Side-chain changes in a minibinder against a bacterial cupin

The target is a bacterial cupin type-2 domain-containing protein.

Target sequence: MTHAEDTRDPARPGPTLYPRTPLRPTPDVMARWITHPAPEGWTEPVLMEWALTGEYWLDEHAHTEYAYVLEGCLHVEVDGVTVVAQAGDTVCVPAGSVGRYYAPEHARMLGVYGPNTDGRPVRLLGFGKLEEEGSR

Starting binder, 94 residues: SRREEILEELREIFRSMPPEERKAFRILGRAFAEENPEIAESYFEEENFDEFLDSPDFEEILEIEDFREILLASPAKMSYQARLSRLLEELEES

Folding the sequences together gives this model.
Amino acid sequence: MTHAEDTRDPARPGPTLYPRTPLRPTPDVMARWITHPAPEGWTEPVLMEWALTGEYWLDEHAHTEYAYVLEGCLHVEVDGVTVVAQAGDTVCVPAGSVGRYYAPEHARMLGVYGPNTDGRPVRLLGFGKLEEEGSR
Amino acid sequence: SRREEILEELREIFRSMPPEERKAFRILGRAFAEENPEIAESYFEEENFDEFLDSPDFEEILEIEDFREILLASPAKMSYQARLSRLLEELEES
Repeated sequence: MTHAEDTRDPARPGPTLYPRTPLRPTPDVMARWITHPAPEGWTEPVLMEWALTGEYWLDEHAHTEYAYVLEGCLHVEVDGVTVVAQAGDTVCVPAGSVGRYYAPEHARMLGVYGPNTDGRPVRLLGFGKLEEEGSR
Repeated sequence: SRREEILEELREIFRSMPPEERKAFRILGRAFAEENPEIAESYFEEENFDEFLDSPDFEEILEIEDFREILLASPAKMSYQARLSRLLEELEES
């Protein structure tokens, strides 16, 4: 294999591989970070793979979220409007929304978050099994 | 000491967390206490959580590698992820 000579600006970073890692069984959702939010804020996308199985997640966040459904069926409710996304669909939840994400059976998603230039925190309002939502 | 300063910064993160974010941490902590009897399971009740943060068990649970990895993976900690990651790395090196 021959190497092409590289005359590009050496300050420009090359490609980065983010290897596949398993989802972790966190107490709130199955998840793994692909890239990470910066505490002072971020403009580059933050990526996370996550899954819900008979579960819900409810929060308010300052960043826009795109959820690309990798498998299963995701329901997303904002302001009383619910969209239902199948594998291959993408849902956008605008910055500042209170979003309820749920999967009566199962959904696995790639989350793409941002920007959040001021690093405003997520306000988590609830998570857990759908059977337990509202019963506390 | 530097180690104690790092631990105090970590305590302040958890002390300042809203209830749902603390709930996720308490669920994780209880699961690990069930498998590590040196860590008191009762600390992960909501009413005992501030006492837990000031106890030696707080430092002990943070030394468990799997605990740290799952803590950092939790989306409930998104707002704190970078600070937690930095402080936990510094704690390991202290």

Nothing here was tested at the bench; every structure and every effect on binding is a model's prediction.

Is the first candidate, D66F/S74A, predicted to strengthen or weaken binding relative to the reference, our best design so far and at present the starting one? It is predicted to weaken it greatly, and it yields no reliable bound structure. The binder's Asp66, in helix 5, has no steady partner, but its loop residue Ser74 touches target Thr26 and hydrogen-bonds to Asp28. Alanine lacks the hydroxyl for that bond, though the new phenylalanine could also be responsible.

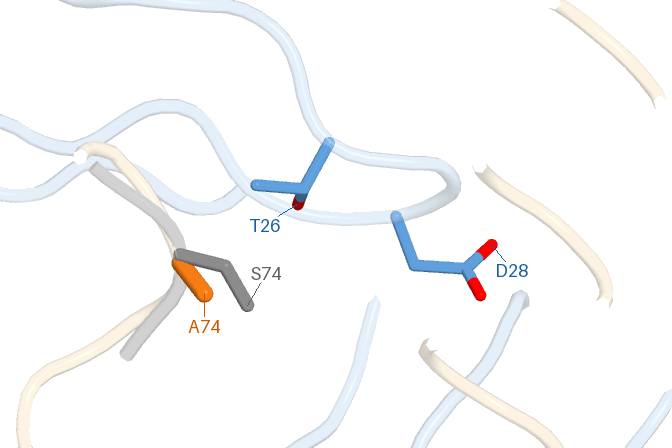
S74A beside target Thr26 and Asp28, with the old side chain gray, the new one orange and target residues blue. The close-ups each come from a single predicted structure, whose polar contacts are dashed; the text goes by what most predictions agree on, which may be fewer bonds.

How should S74T/Q81K rank against the reference? Far below it in predicted binding, again without a dependable placement. Threonine keeps a hydroxyl at binder position 74, but its extra methyl may crowd the loop. In helix 6, Gln81 hydrogen-bonds to and rests against target His36, a pairing lysine may not reproduce.

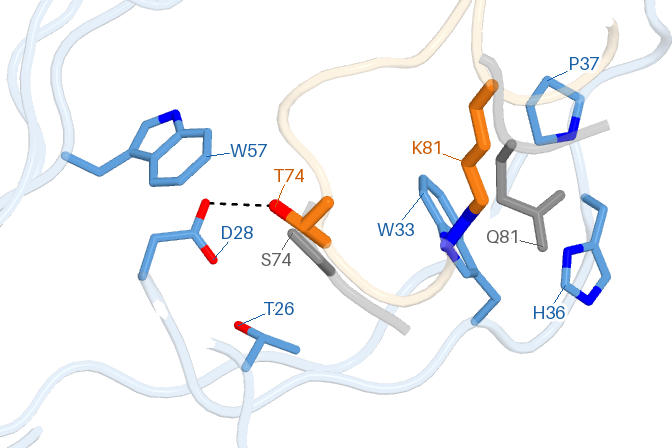
S74T/Q81K with target Thr26, Asp28, Trp33 and His36.

Is E21H/I70A an upgrade? No, it is a large predicted downgrade. His21, in binder helix 2, meets target Leu124 just as the glutamate does. In helix 5, however, Ile70 leans on target Thr26, while alanine only grazes Thr26 and Pro27. Nearby, binder Ala73, Ser74 and Ala76 lose their packing with Arg24, Thr26 and Asp28 respectively, suggesting that position 70 needs some bulk to seat this stretch.

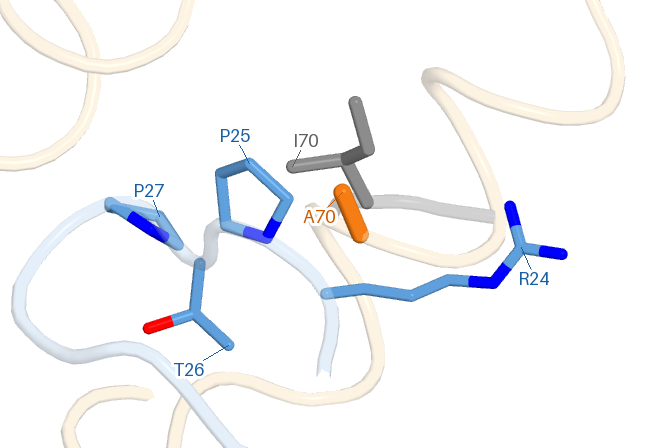
I70A with target Arg24, Pro25, Thr26 and Pro27.

What is the expected affinity change for E20R/E69Q? A large decrease, with no trustworthy complex to inspect. In the reference, binder Glu20 in helix 2 lies along the target strand from Leu124 to Gly126, and Glu69 in helix 5 forms a salt bridge with target Arg24. One change reverses a charge and the other removes one, and we cannot separate their effects.

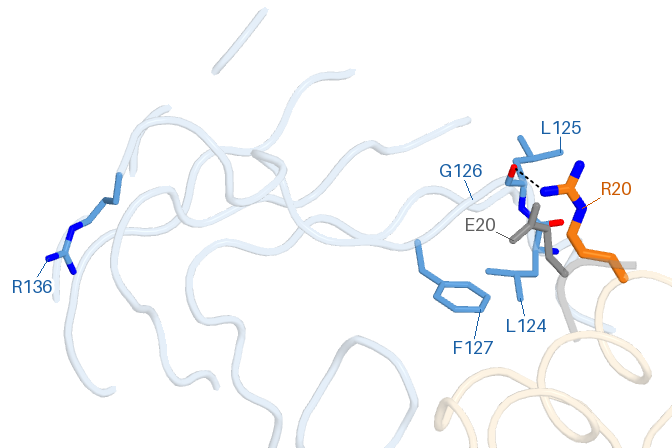
E20R with target Leu124, Leu125, Gly126 and Phe127.

True or false: with L72I/M78F, the binder is predicted to bind less well than the reference? False; it binds about as well in the model. At binder loop position 78, phenylalanine meets the same largely aromatic pocket as methionine: target Trp33, Pro37, Trp42, His63, Tyr113 and Val122. Either hydrophobic side chain seems to suit it. Position 72 in helix 5 goes from brushing Trp33 to a backbone hydrogen bond with it, and binder Gln81 and Arg83 gain contact with Trp33 and Pro39. These additions bring no clear advantage, so neither change is kept.

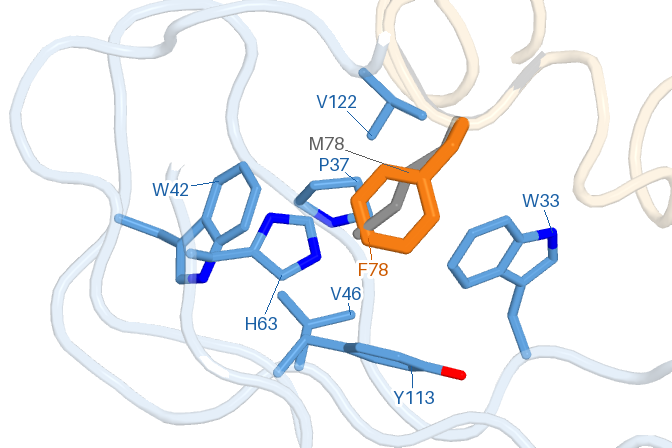
M78F among target Trp33, Pro37, Trp42, His63, Tyr113 and Val122.

Does P75V/A76K improve binding? No, predicted binding declines steeply, and the model cannot place the binder with confidence. The binder's loop residue Pro75 nestles among target Val29, Ala31, Met48 and Trp57, while Ala76 sits against Asp28 and hydrogen-bonds to it through the backbone. Valine is hydrophobic too, but lacks the ring that restrains the loop, and lysine may be too long for its spot.

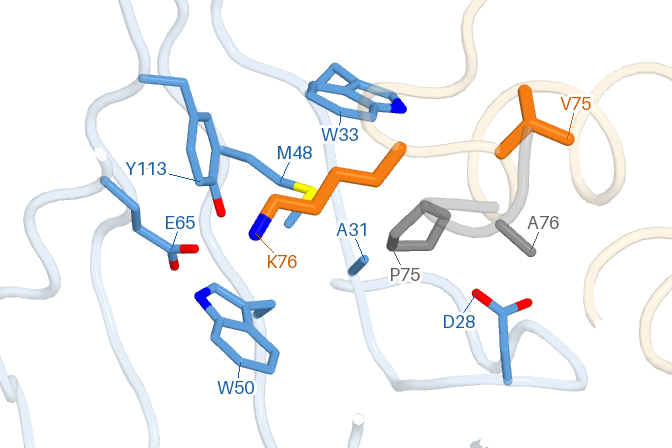
P75V/A76K laid onto the earlier design's pose, with target Asp28, Ala31, Trp33 and Met48.

Would E20F/K23A strengthen or weaken binding? It is predicted to weaken it sharply, leaving the binding mode uncertain. Both changes fall in binder helix 2, where Glu20 follows the target's Leu124 strand and Lys23 lies against Phe127. Lysine's long hydrocarbon stem can cover an aromatic ring that alanine may not reach, and a rigid phenylalanine may fit the strand poorly.

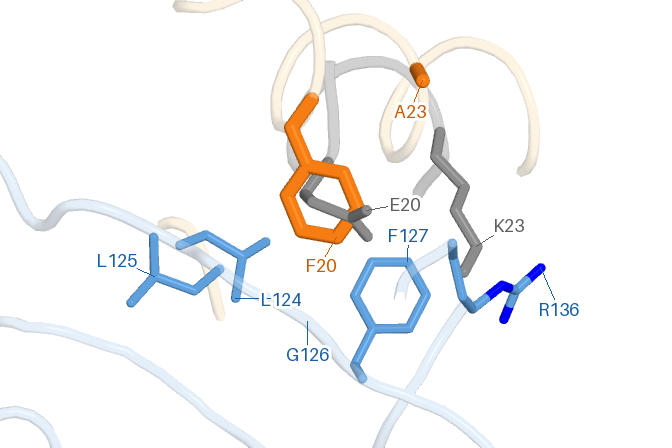
E20F/K23A with target Leu124, Leu125, Gly126 and Phe127.

Where does E20T/E21Y rank? Far below the reference in predicted binding. Binder Thr20 and Tyr21 add hydrogen bonds to the target backbone at Leu124 and Val122 respectively, and binder Ala24 trades target Asp28 for Pro27. But the shorter Thr20 no longer reaches Gly126, and farther away, binder Met78 loses Trp42 and Gln81 its packing with His36. The new bonds may come at the price of a shifted fit.

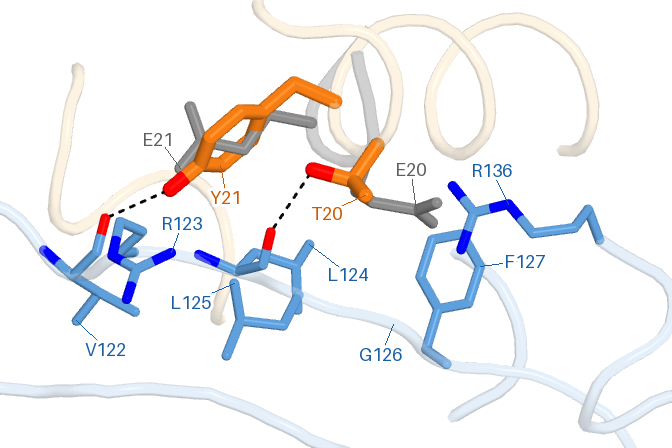
E20T/E21Y with target Val122, Leu124, Leu125 and Gly126.

Would E21D/L28F be an upgrade? No, it is a severe predicted downgrade, and no convincing complex emerges. In binder helix 2, Glu21 touches target Leu124 and Leu28 touches target Pro27. Aspartate keeps the charge but shortens the reach and favors a helix less, while phenylalanine may be too bulky beside the proline.

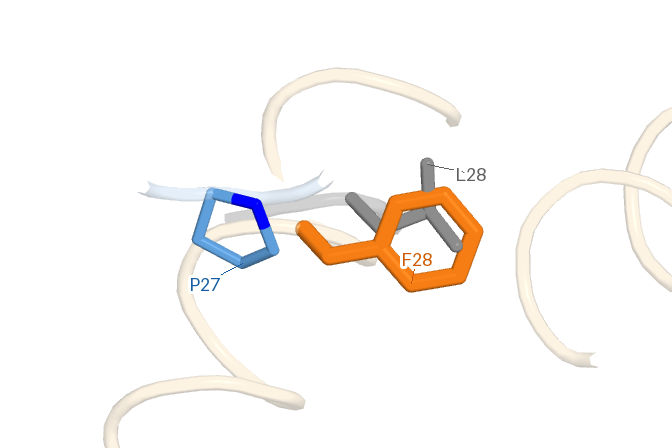
L28F next to target Pro27.

What should K23F/S79W do to affinity? A large decrease is expected, and the binder's position is unresolved. Its small loop residue Ser79 sits against target Pro121 and hydrogen-bonds to the backbone of Val122, an arrangement tryptophan may well disrupt. Phenylalanine at binder position 23 could in principle stack with target Phe127, but we have no evidence that it does.

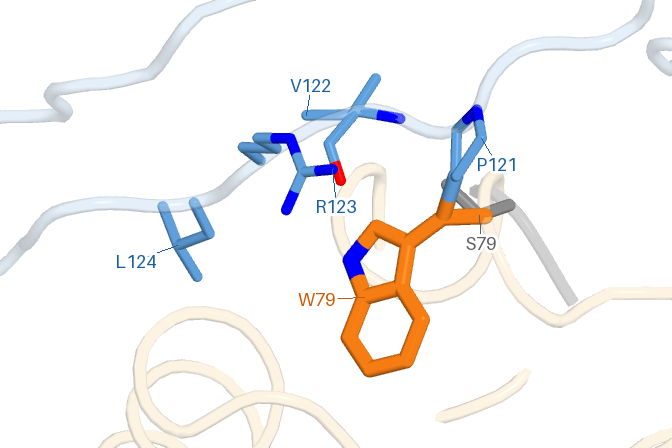
S79W with target Pro121, Val122, Arg123 and Leu124.

True or false: I70T/S79N lowers predicted binding? False; the model has it binding better. Binder Thr70, branched like isoleucine, keeps the contact with target Thr26 and adds a hydrogen bond to Arg24. Asn79 preserves the bond to the Val122 backbone and now nestles against that residue as well as Pro121. Binder Asp66 also gains a salt bridge with Arg24, although binder Ala24 loses target Asp28. Modest polar side chains seem to suit both sites, but neither change can claim the credit alone. Both are carried forward in the new reference.

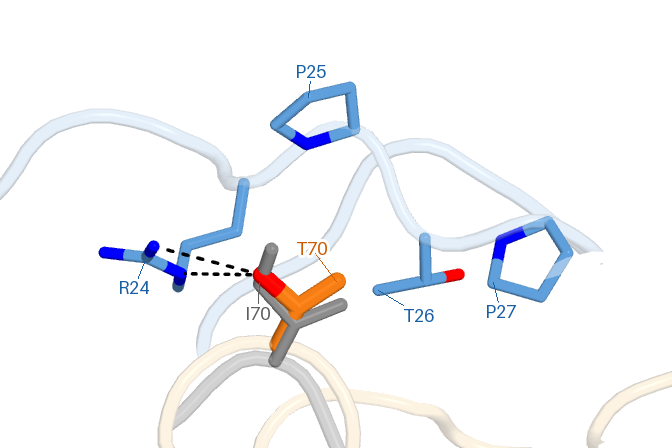
I70T with target Arg24, Pro25, Thr26 and Pro27.

Against this new reference, does I27L/S74K improve binding? No, predicted binding falls a long way. Leu27, in binder helix 2, keeps isoleucine's contacts with target Pro27 and Phe127. Lys74 still touches Thr26 but loses serine's hydrogen bond to Asp28, despite its complementary charge. Binder Ala76 lets go of Asp28 too, and Lys23 loses a hydrogen bond to the Phe127 backbone. The loosened hold on Asp28 is a plausible cause.

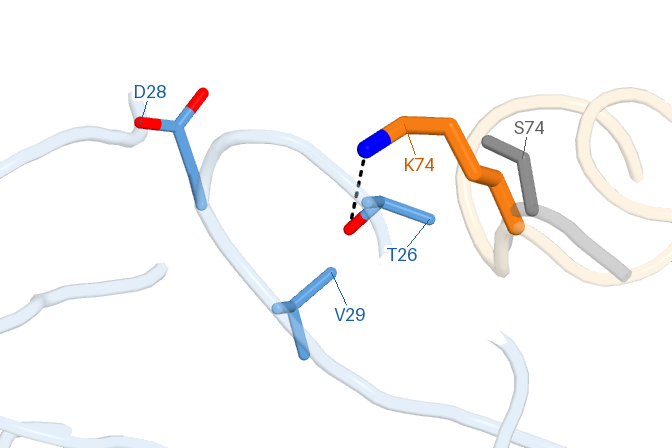
S74K with target Thr26, Asp28 and Val29.

Is E20H/N79V predicted to strengthen or weaken binding? To weaken it, by a wide margin. Binder His20 keeps glutamate's strand contacts and adds a hydrogen bond to the backbone of target Leu125. Val79, whose side chain cannot hydrogen-bond, retains Pro121 but loses Val122 altogether, and binder Thr70 slips off Thr26. This hints that position 79 needs a polar group, though His20 may share the responsibility.

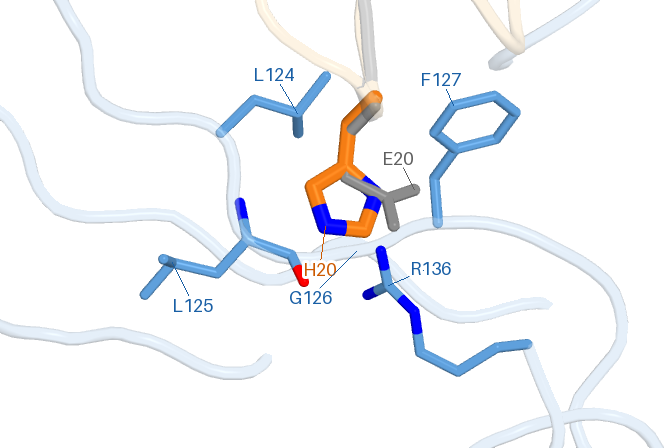
E20H with target Leu124, Leu125, Gly126 and Phe127.

How does A24I/E69G compare with the reference? It ranks far below in predicted binding. In binder helix 2, Ile24 adds target Pro27 and Asp28 to alanine's contact with Phe127, yet binder Glu20 loses Leu125 and Gly126, and Lys23 its bond to the Phe127 backbone. The extra bulk may push the helix off the strand. Gly69 swaps glutamate's packing and salt bridge with target Arg24 for a backbone hydrogen bond, and glycine tends to destabilize helices. New contacts from binder Met78 to Tyr113 and Gln81 to Trp33 do not compensate.

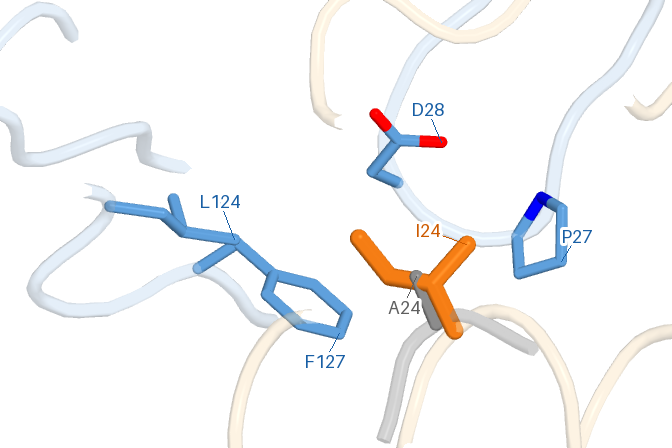
A24I with target Pro27, Asp28, Leu124 and Phe127.

Is E21K/I27V an upgrade? No, the prediction is a large downgrade. Binder Lys21 keeps target Leu124 and adds a hydrogen bond to the Val122 backbone, but Asn79 loses its packing with Val122 and Ala76 its packing with Asp28. Binder Val27, a carbon smaller than isoleucine, holds target Pro27 but falls short of Phe127. Spanning both rings may matter more than the added bond.

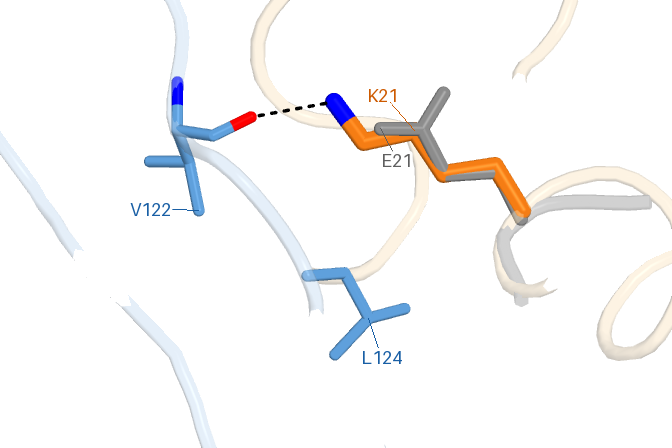
E21K with target Val122 and Leu124.

What affinity change do we expect from I27L/E69A? An increase. Binder Leu27 spans target Pro27 and Phe127 as isoleucine does, and binder Ala24 regains target Asp28. Ala69 gives up the salt bridge but still rests against target Arg24, which remains paired with binder Asp66. Alanine, unlike glycine, favors a helix, which may help, though the contacts do not clearly explain the gain. Since I27L also appears in the much poorer I27L/S74K, lysine is the likelier problem there. Both I27L and E69A are kept.

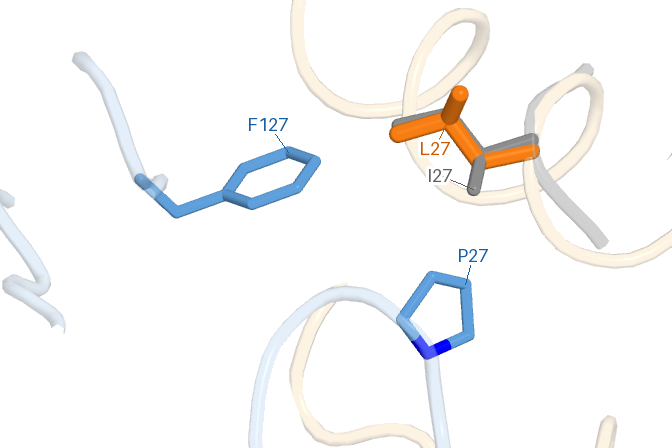
I27L with target Pro27 and Phe127.

The best design overall therefore carries I27L/E69A/I70T/S79N. It ranks far above the start in predicted binding, and its interface is modelled with confidence.

Final binder: SRREEILEELREIFRSMPPEERKAFRLLGRAFAEENPEIAESYFEEENFDEFLDSPDFEEILEIEDFRATLLASPAKMNYQARLSRLLEELEES

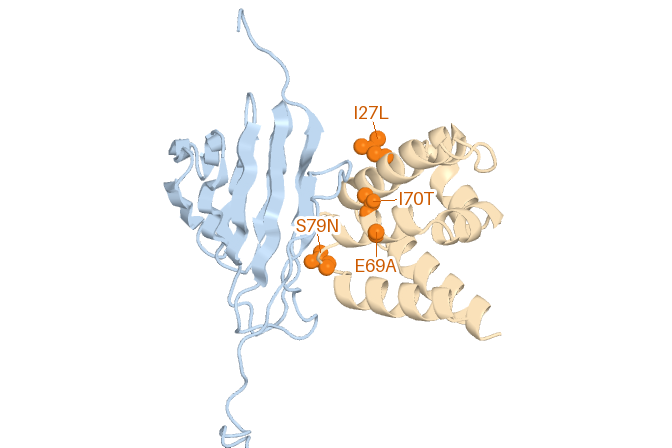
The whole final complex, with the target pale blue, the binder pale orange and side chains that differ from the start as orange spheres.

So what does this target want? With every change tested in a pair, the lessons are inferences. The predictions favor a binder loop with Ser74 and a small Ala76 holding target Asp28, Pro75 in the hydrophobic patch around Met48 and Trp57, and methionine or perhaps phenylalanine at 78 in the pocket by Trp33 and Trp42. Position 79 appears to need a compact polar side chain, such as asparagine, that bonds to the target's Val122 backbone.

Along binder helix 2, they favor keeping Glu20 and Glu21 against the target's Leu124 strand, Lys23 and a small Ala24 against Phe127, and Leu28 against Pro27, with leucine or isoleucine at 27 bridging those two rings. In helix 5, they favor threonine at 70 against target Thr26, and Asp66 paired with Arg24, alongside which alanine serves at 69.

They argue against replacing Ser74, shrinking position 27 or 70, placing glycine at 69, and putting bulky or purely hydrophobic groups at 79. Nor is an added hydrogen bond enough: the candidates that gain one from binder position 20 or 21 all lose contacts elsewhere and are predicted to bind far less well.